The target was thioredoxin, with the sequence: MGANTITVTDDTFAAEVLQSDKPVLVDFWATWCGPCKMVAPVLEEIAGDHADKLTVAKLDVDASPATARDFQIMSIPTMILFQDGKPTKTIVGAKGKAALLRELDGVVGA

The starting design was a 70-residue minibinder: SEEERYRNYFFIMLIRFKTERAYFEYAEAKYGPGSDEPELREARRNFLEARAAFLRARAALRRFLREAAR

Predicted complex (target, then binder):
């Protein structure tokens, strides 16, 4: 259970991601995806460490296929950073904490 | 819509196929293609299952679209 991340679905994506006042990093994942599970604890850490600057959301592509299709997800894990309702960065594949923080430097580095 | 349901399922199976294929390729590079390692055997099984599921989903979508066009 992710204490620091939120779950988003096709029904909640607009409100929780596109209309958010903070940048949102959306993790597209599925239960059958081993590398997705290895990334999950890293994302919980980042979410906890940077809760004032960033929201981390998780979207299960099996449960919410329309959103995954809309953003053209081709493999998982894929993380997309949304700022002011727009995707501004896409991170494909499992990454360690340092690599993810480097990708997020413009958001969490301030 | 019923068409959206078929397209969504096709898309999910495509994601699964591509994801499992990438992992299988990684495992092959790691152990060598002739390896007997359990991780490689499981990766191969998962890839083949994902490919079969994707092909069935594609066929189902194609059939639906043909029938809908009548």
């Amino acid at each position: 259970m992710g204490a620091n991340t939120i779950t988003v679905t096709d029904d909640t994506f607009a409100a929780e991601v596109l209309q958010s006042d903070k940048p949102v990093l959306v993790d597209f994942w599925a239960t059958w995806c081993g590398p997705c599970k290895m990334v999950a604890p890293v994302l919980e850490e980042i979410a906890g460490d940077h809760a004032d600057k960033l929201t981390v959301a998780k979207l299960d592509v099996d449960a919410s296929p329309a959103t995954a299709r809309d953003f053209q997800i081709m493999s998982i894990p894929t993380m997309i950073l949304f700022q002011d309702g727009k995707p501004t960065k896409t991170i494909v594949g499992a990454k360690g904490k340092a690599a993810l923080l480097r990708e997020l430097d413009g958001v969490v580095g301030a | 819509s019923e068409e959206e349901r078929y397209r969504n399922y096709f898309f999910i199976m495509l994601i699964r196929f591509k994801t499992e294929r990438a992992y299988f390729e990684y495992a092959e590079a790691k152990y060598g293609p002739g390896s007997d390692e359990p991780e490689l055997r499981e990766a191969r099984r998962n890839f083949l299952e994902a490919r079969a599921a994707f092909l069935r989903a594609r066929a189902a979508l194609r059939r639906f679209l043909r029938e809908a066009a009548r």

All structures were generated by modelling, and all effects on binding were predicted from them rather than measured.

The Tyr23Ile variant of the binder was predicted to engage the target more strongly than the starting design did. Tyr23, in the binder's first helix, had made no consistent contact, whereas Ile23 rested against Pro35 in a helix of the target. Binder Ile15 also gained a contact with target Val61. A compact aliphatic side chain probably fitted the nonpolar proline ring better than the long phenol had. This variant became the parent, the design to which further changes were made.

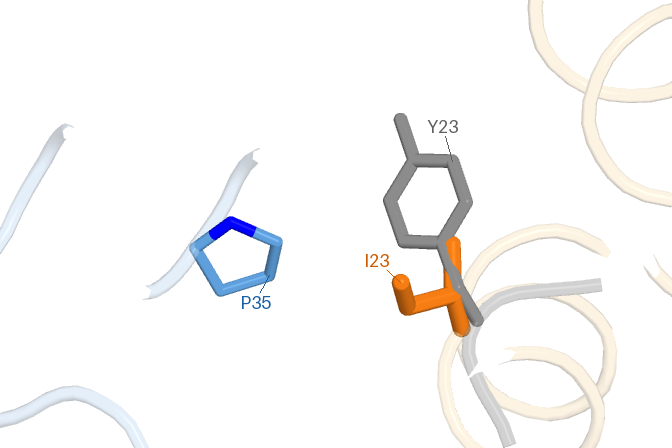
Tyr23Ile beside target Pro35, with the old side chain in gray, the new one in orange and the target residue in blue. Each close-up shows one of several predicted models, with close polar atoms joined by dashes; the text counts only contacts that most of the models share.

With Glu4Trp+Asn8Trp+Arg16Tyr, affinity for the target was expected to fall sharply. In the parent's first helix, Glu4 formed a salt bridge with target Arg69, Asn8 hydrogen-bonded to the same arginine and lay against target Pro65, and Arg16 leaned on target Trp32. The variant could not be placed reliably on the target. Exchanging polar partners for bulky rings may have been responsible, but the three changes could not be separated, and none was kept.

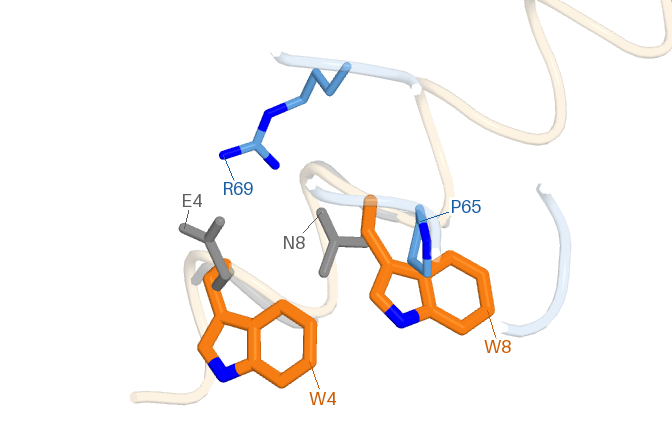
Asn8Trp and Glu4Trp, overlaid on the parent's pose, with target Pro65 and Arg69.

Upon Arg16Val, the complex was predicted to form far less readily. Binder Arg16 had lain against Trp32 in a target loop, and with valine no dependable binding arrangement emerged. Arginine can stretch across an indole ring, offering both a hydrocarbon stem and a positive charge, and the short valine presumably lacked that reach. Arg16 was retained.

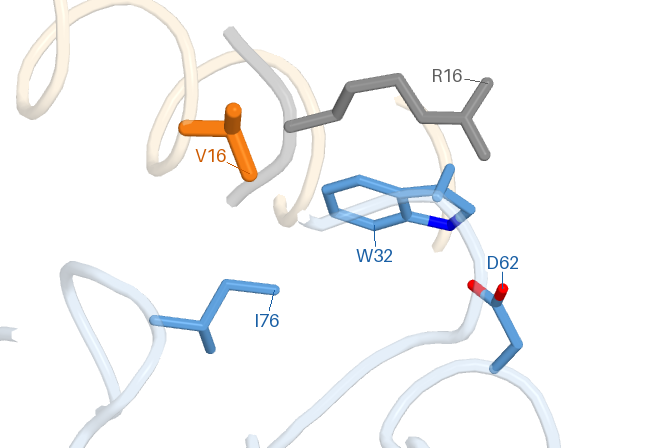
Arg16Val with target Trp32, Asp62 and Ile76.

The Lys18Met variant was computed to engage the target about as strongly as the parent did. Lys18, in the same binder helix, contacted the target loop residue Met74, which the new methionine only grazed. Neither the charge nor the closer contact of lysine seemed to matter much, and the parent stayed as it was.

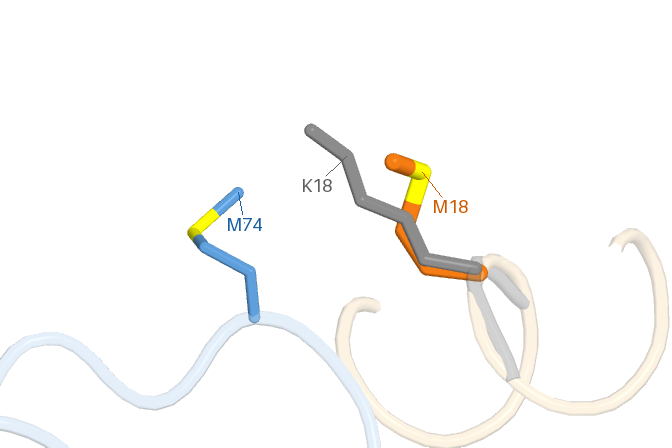
Lys18Met beside target Met74.

With Ile12Arg, predicted affinity rose substantially. Ile12, in the binder's first helix, had rested against target Asp62 and Pro65. Arg12 preserved both contacts and added a salt bridge with Asp62, while binder Phe11 picked up a contact with target Met74. The likely explanation was that arginine supplied an opposite charge to an acidic loop residue that had faced a hydrocarbon, without giving up the packing. This variant became the parent.

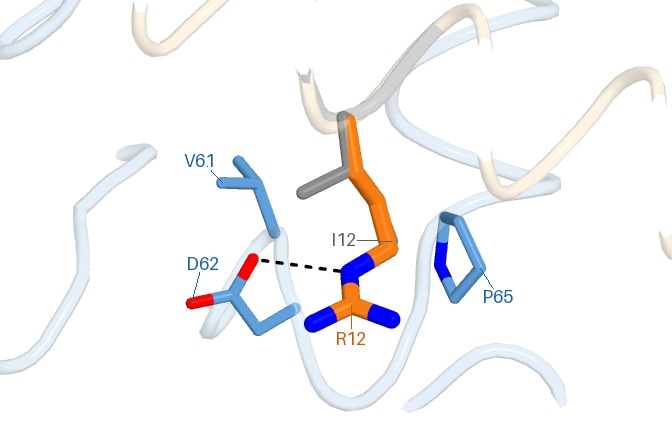
Ile12Arg with target Val61, Asp62 and Pro65.

Upon Glu4Tyr+Arg7Tyr+Arg12Tyr, the modelled complex formed much less readily. Binder Glu4 and Arg12 had formed salt bridges with target Arg69 and Asp62, respectively, while binder Arg7 only brushed Arg69. The variant's position was too uncertain to assign new contacts. Neutral tyrosines could not reproduce either charge pair, which offered a plausible reason without singling out one change. The parent was kept.

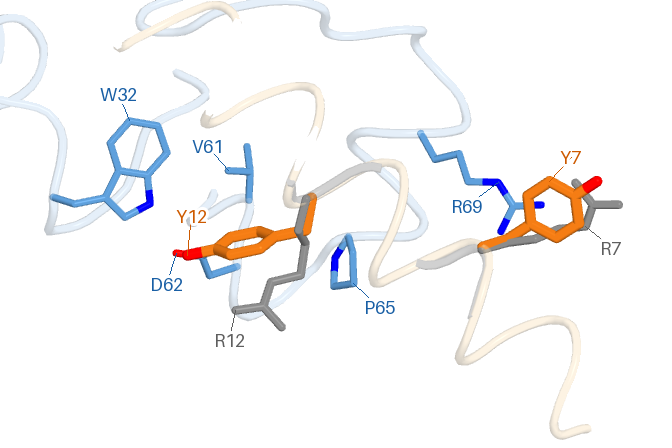
Arg12Tyr and Arg7Tyr, overlaid on the parent's pose, with target Trp32, Val61, Asp62, Pro65 and Arg69.

The Glu4Asp variant was predicted to bind about as strongly as the parent. Near the binder's N terminus, Glu4 reached target Arg69 to form a salt bridge, but aspartate, one methylene shorter, scarcely met it. This suggested that the bridge itself contributed little, at least while a negative charge remained nearby. Glu4 stayed in place.

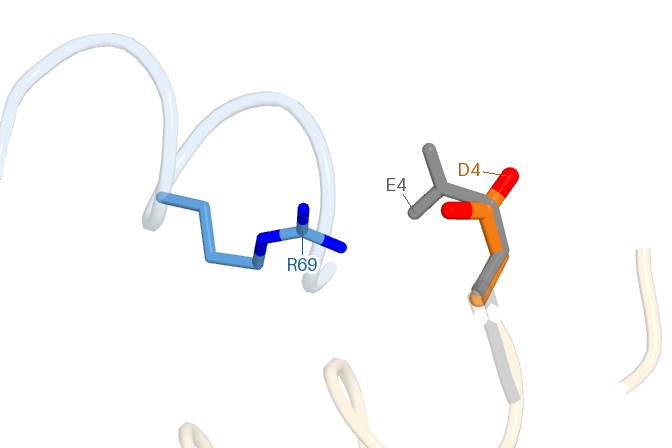
Glu4Asp beside target Arg69.

With Glu20Tyr, affinity was expected to stay roughly where it was. Glu20, one helical turn beyond binder Arg16, lay against target Trp32. Tyrosine maintained that contact and added a hydrogen bond to the Trp32 backbone. The extra bond brought no evident benefit, perhaps because it merely replaced bonds to water, and the change was not carried forward.

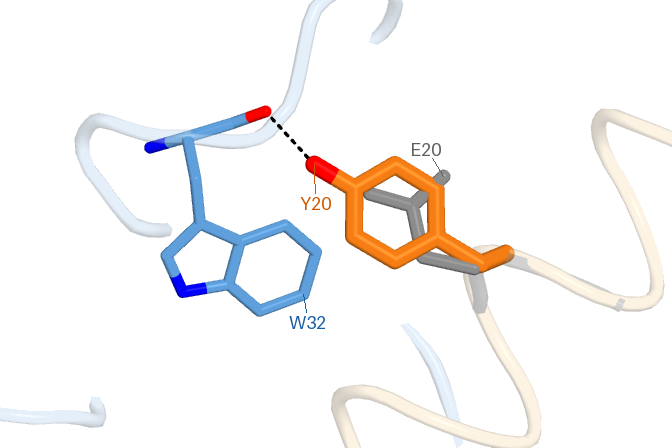
Glu20Tyr beside target Trp32.

Upon Ile23Lys, the complex was computed to form far less readily. Both binder side chains touched target Pro35, so the contacts alone did not explain the loss. One possibility was that lysine brought a charge to a nonpolar patch with nothing to compensate for it. Together with the earlier comparison against tyrosine, this pointed to a preference for a compact hydrophobic residue, and Ile23 was retained.

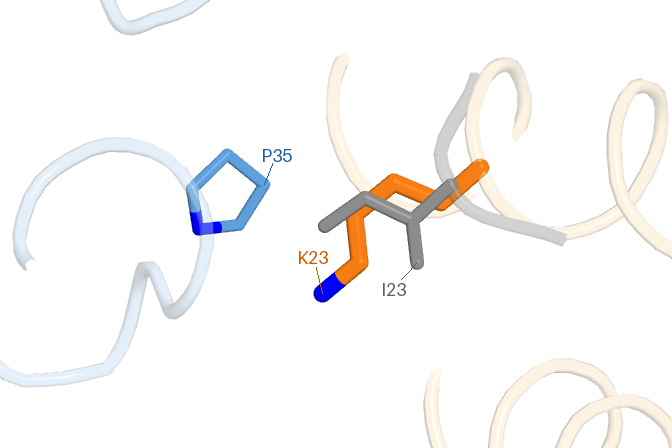
Ile23Lys beside target Pro35.

The Phe11Asp+Arg12Phe+Arg16Thr variant was predicted to engage the target far more weakly than the parent did. Binder Phe11 had spanned Ala68 and Arg69 in a target helix and Gln72, Ile73 and Met74 in the following loop. No credible complex was obtained for the variant. The changes put a charge in place of that broadly packed ring, removed the partner of target Asp62 and shortened the side chain beside target Trp32. Any of these could have contributed, and all were discarded.

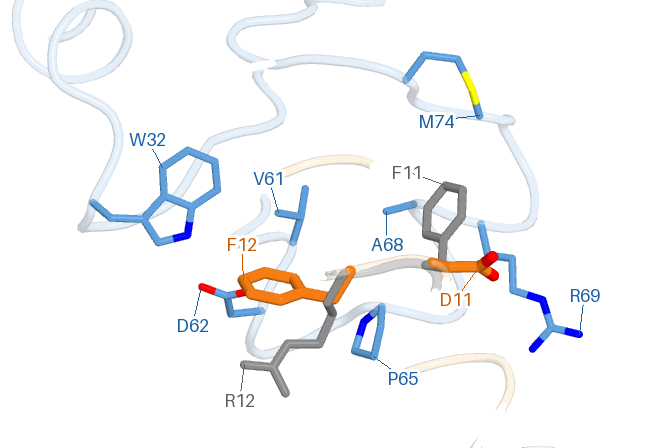
Arg12Phe and Phe11Asp, overlaid on the parent's pose, with target residues including Asp62, Pro65, Ala68, Arg69 and Met74.

With Leu14Trp, predicted affinity decreased. Leu14, in the binder's first helix, rested on target Met74, as did the tryptophan, but binder Phe11 lost its own contact with that methionine. The large, rigid indole may have been harder to accommodate beside the target loop. The parent was unchanged.

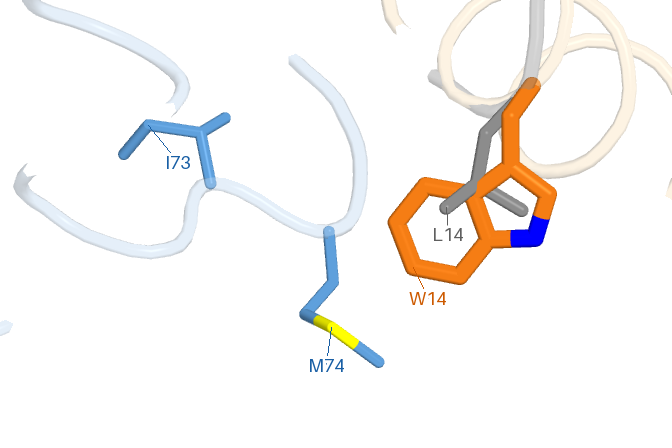
Leu14Trp with target Ile73 and Met74.

Upon Leu14Arg+Lys18Val+Ala22Gln, the complex was predicted to form more readily. These positions lay on successive turns of the binder helix. Arg14 and Val18 both contacted target Met74, like their predecessors, and Gln22 just reached target Ser75, where alanine had lacked a stable contact. Binder Phe11 again lost touch with Met74, so that loss alone was unlikely to explain the Leu14Trp result. The contacts gave no clear reason for the improvement. All three changes passed into the new parent.

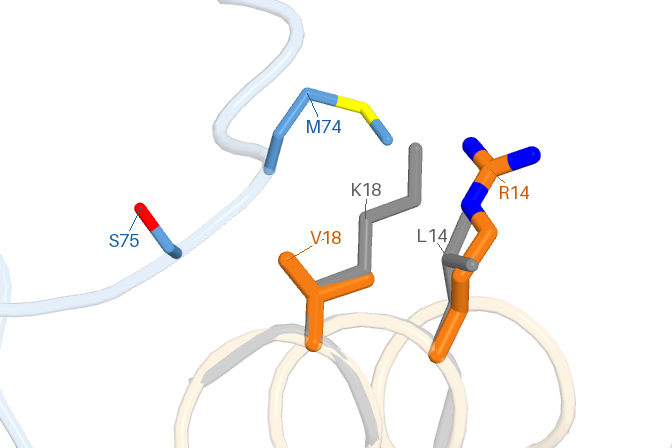
Lys18Val and Leu14Arg with target Met74 and Ser75.

The Arg14Leu variant was computed to engage the target about as strongly as the parent did. The restored leucine lay against target Met74 just as arginine had, although binder Ile15 lost a contact with target Trp32. This reversion implied that Arg14 was not needed for the preceding gain, which more probably came from binder Val18, Gln22 or both. Arg14 remained in the parent.

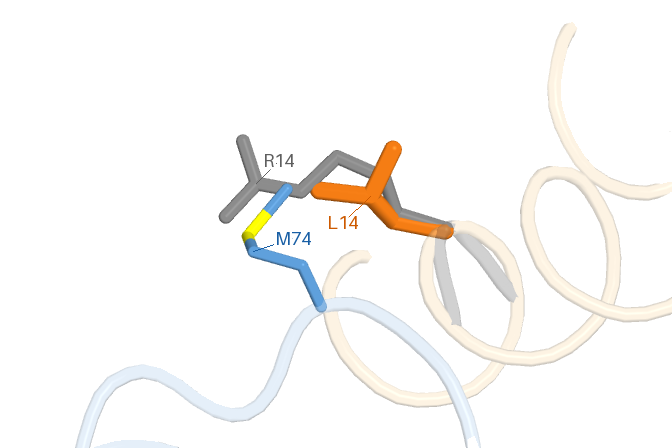
Arg14Leu beside target Met74.

With Phe11Leu+Arg12Val+Thr19Lys, affinity was expected to drop steeply. In the parent, Phe11 contacted target Ala68, Arg69 and Ile73, and Arg12 paired with target Asp62. Binder Thr19 sat against target Trp32 and Ile76 and hydrogen-bonded to the Ile76 backbone. The variant had no well-defined placement. A smaller side chain at 11, a missing charge at 12 and a long, charged one at 19 were all possible causes, and none was adopted.

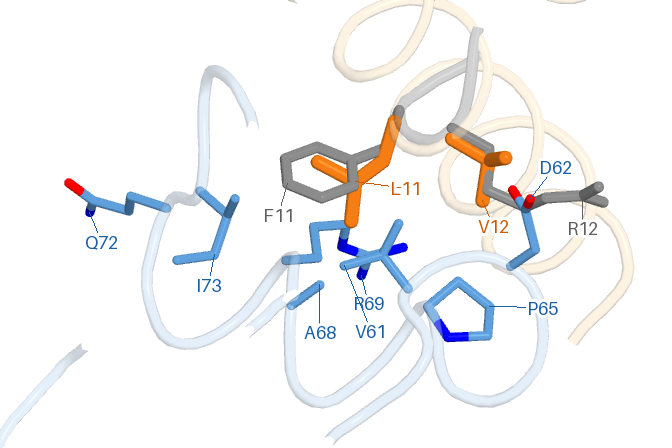
Phe11Leu and Arg12Val, overlaid on the parent's pose, with target residues including Asp62, Pro65, Ala68, Arg69 and Ile73.

Upon Phe11Gln+Ile15Phe+Val18Leu, the modelled complex formed much less readily. Binder Gln11 held none of the phenylalanine's contacts, while Leu18 still met target Met74. Binder Ile15 had nestled among target Trp32, Val61, Ile73 and Ile76, and Phe15 reached these as well as Met74 and Ser75. The binder shifted, however. Its Thr19 gained a contact with target Ser75, but its Glu4 and Asn8 lost their bonds to target Arg69, and Asn8 left target Pro65. Wider contact at position 15 apparently could not offset the losses toward the N terminus, and the parent was kept.

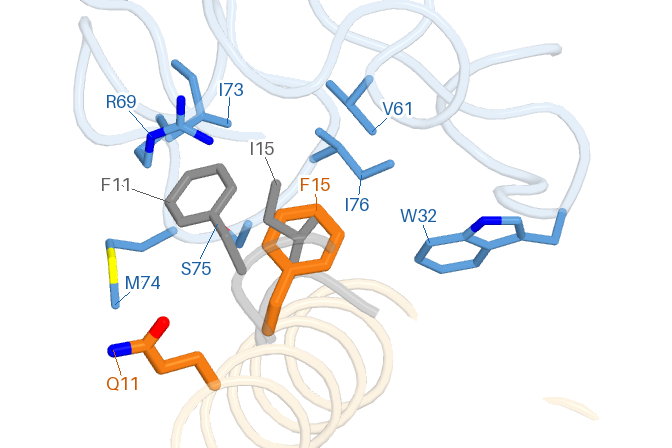
Ile15Phe and Phe11Gln with target Trp32, Val61, Arg69 and Ile73 through Ile76.

The Ile15Arg variant was predicted to bind far more weakly than the parent. Arg15 still touched target Val61 and Ile73, reached Met74 and hydrogen-bonded to the Ile73 backbone, but no longer met Trp32 or Ile76. Binder Glu4 lost its salt bridge with target Arg69, and binder Asn8 and Phe11 parted from target Pro65 and Ala68, respectively. A long, charged side chain probably suited this hydrophobic site too poorly for a hydrogen bond to compensate. Ile15 was retained.

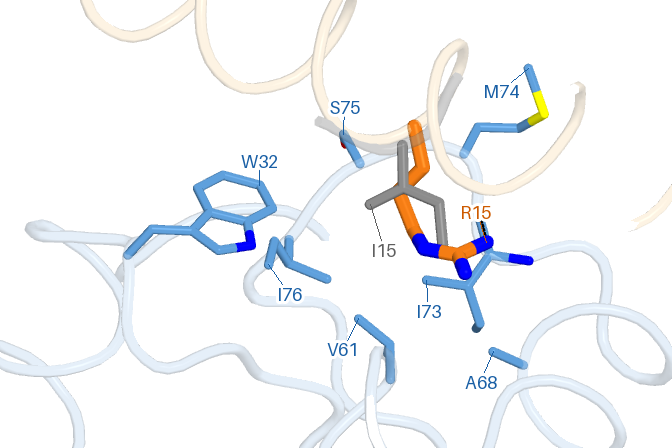
Ile15Arg with target Trp32, Val61, Ala68 and Ile73 through Ile76.

With Arg7Trp, predicted affinity was essentially unchanged. Both side chains, early in the binder helix, made only glancing contact with target Arg69, consistent with a position at the rim of the interface. Binder Phe11 lost its contacts with target Ala68 and Ile73, and it was unclear why this carried no apparent cost. The change was not kept.

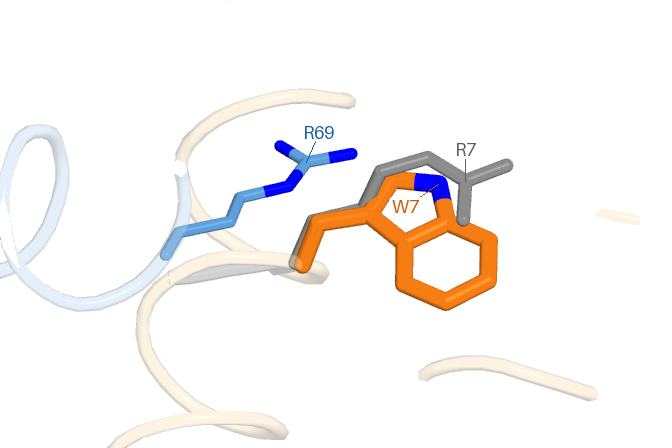
Arg7Trp beside target Arg69.

Upon Phe11Ala+Arg16Met+Thr19Tyr, the complex was expected to form far less readily. Binder Ala11 reached only target Arg69, giving up Ala68 and Ile73, while Met16 stayed against target Trp32. Binder Tyr19 lay on target Trp32 and Cys33 but lacked the threonine's packing and hydrogen bond with Ile76. Elsewhere, binder Glu4 lost its salt bridge, and binder Glu20 and Ile23 left target Trp32 and Pro35, respectively. Removing bulk at one point and adding it at another may have unseated the helix. The parent was retained.

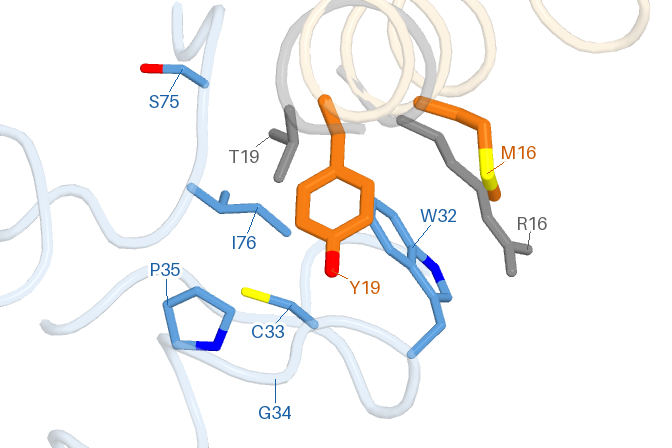
Thr19Tyr and Arg16Met with target Trp32 through Pro35, Ser75 and Ile76.

The Arg12Ser+Thr19Leu+Ile23Val variant was computed to engage the target much less strongly than the parent did. Its placement was too doubtful for new contacts to be described. Serine could not reproduce the salt bridge with target Asp62, leucine had no hydroxyl to offer the backbone of target Ile76, and valine presented less surface to target Pro35. Each might have played a part, and none was carried forward.

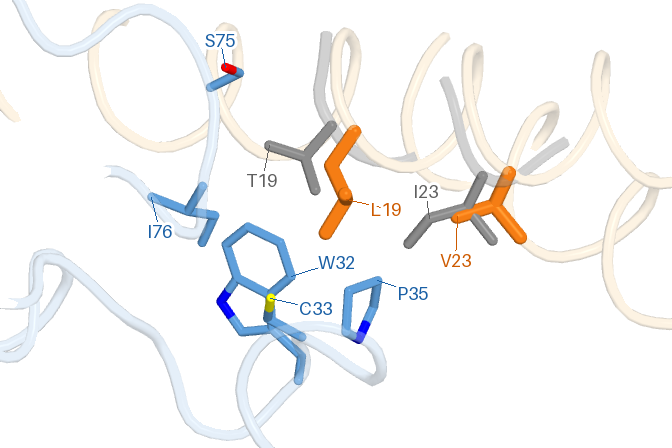
Thr19Leu and Ile23Val, overlaid on the parent's pose, with target Trp32, Cys33, Pro35, Ser75 and Ile76.

The best design overall carried Ile12Arg+Leu14Arg+Lys18Val+Ala22Gln+Tyr23Ile. It was predicted to bind far more strongly than the starting design, and its interface was modelled with confidence. Its sequence was: SEEERYRNYFFRMRIRFVTERQIFEYAEAKYGPGSDEPELREARRNFLEARAAFLRARAALRRFLREAAR

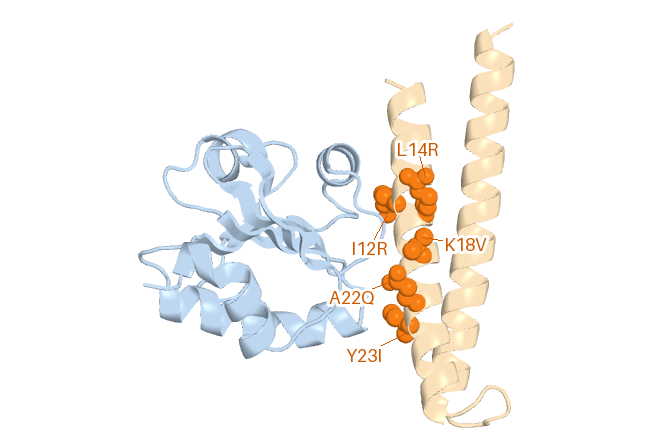
The whole final complex, with the target in pale blue, the binder in pale orange and the side chains that differ from the start as orange spheres.

Taken together, the predictions favored a binder that laid one helix across the target's nonpolar Trp32, Pro35, Val61, Ile73 and Ile76 and supplied a positive charge beside Asp62. Single changes gave the clearest evidence for four binder positions. Position 12 favored arginine, which combined packing with a salt bridge. Positions 15 and 23 favored the compact, hydrophobic isoleucine, and position 16 favored the long arginine over valine beside target Trp32. Binder Phe11, with its broad aromatic contact, and Thr19, with its small size and hydrogen bond to the target backbone, also appeared important, although they were only ever replaced alongside other residues. The same caution applied to binder Asn8, a polar partner of target Arg69.

The edges of the interface were more forgiving. The binder tolerated aspartate at 4, tryptophan at 7, leucine or arginine at 14, methionine at 18 and tyrosine at 20, and its Val18 and Gln22 were supported only as a pair. The predictions argued against long, positively charged side chains at 15 and 23, a short one at 16 and tryptophan at 14. They also disfavored every combination of changes that gave up binder Phe11, Arg12 or Thr19.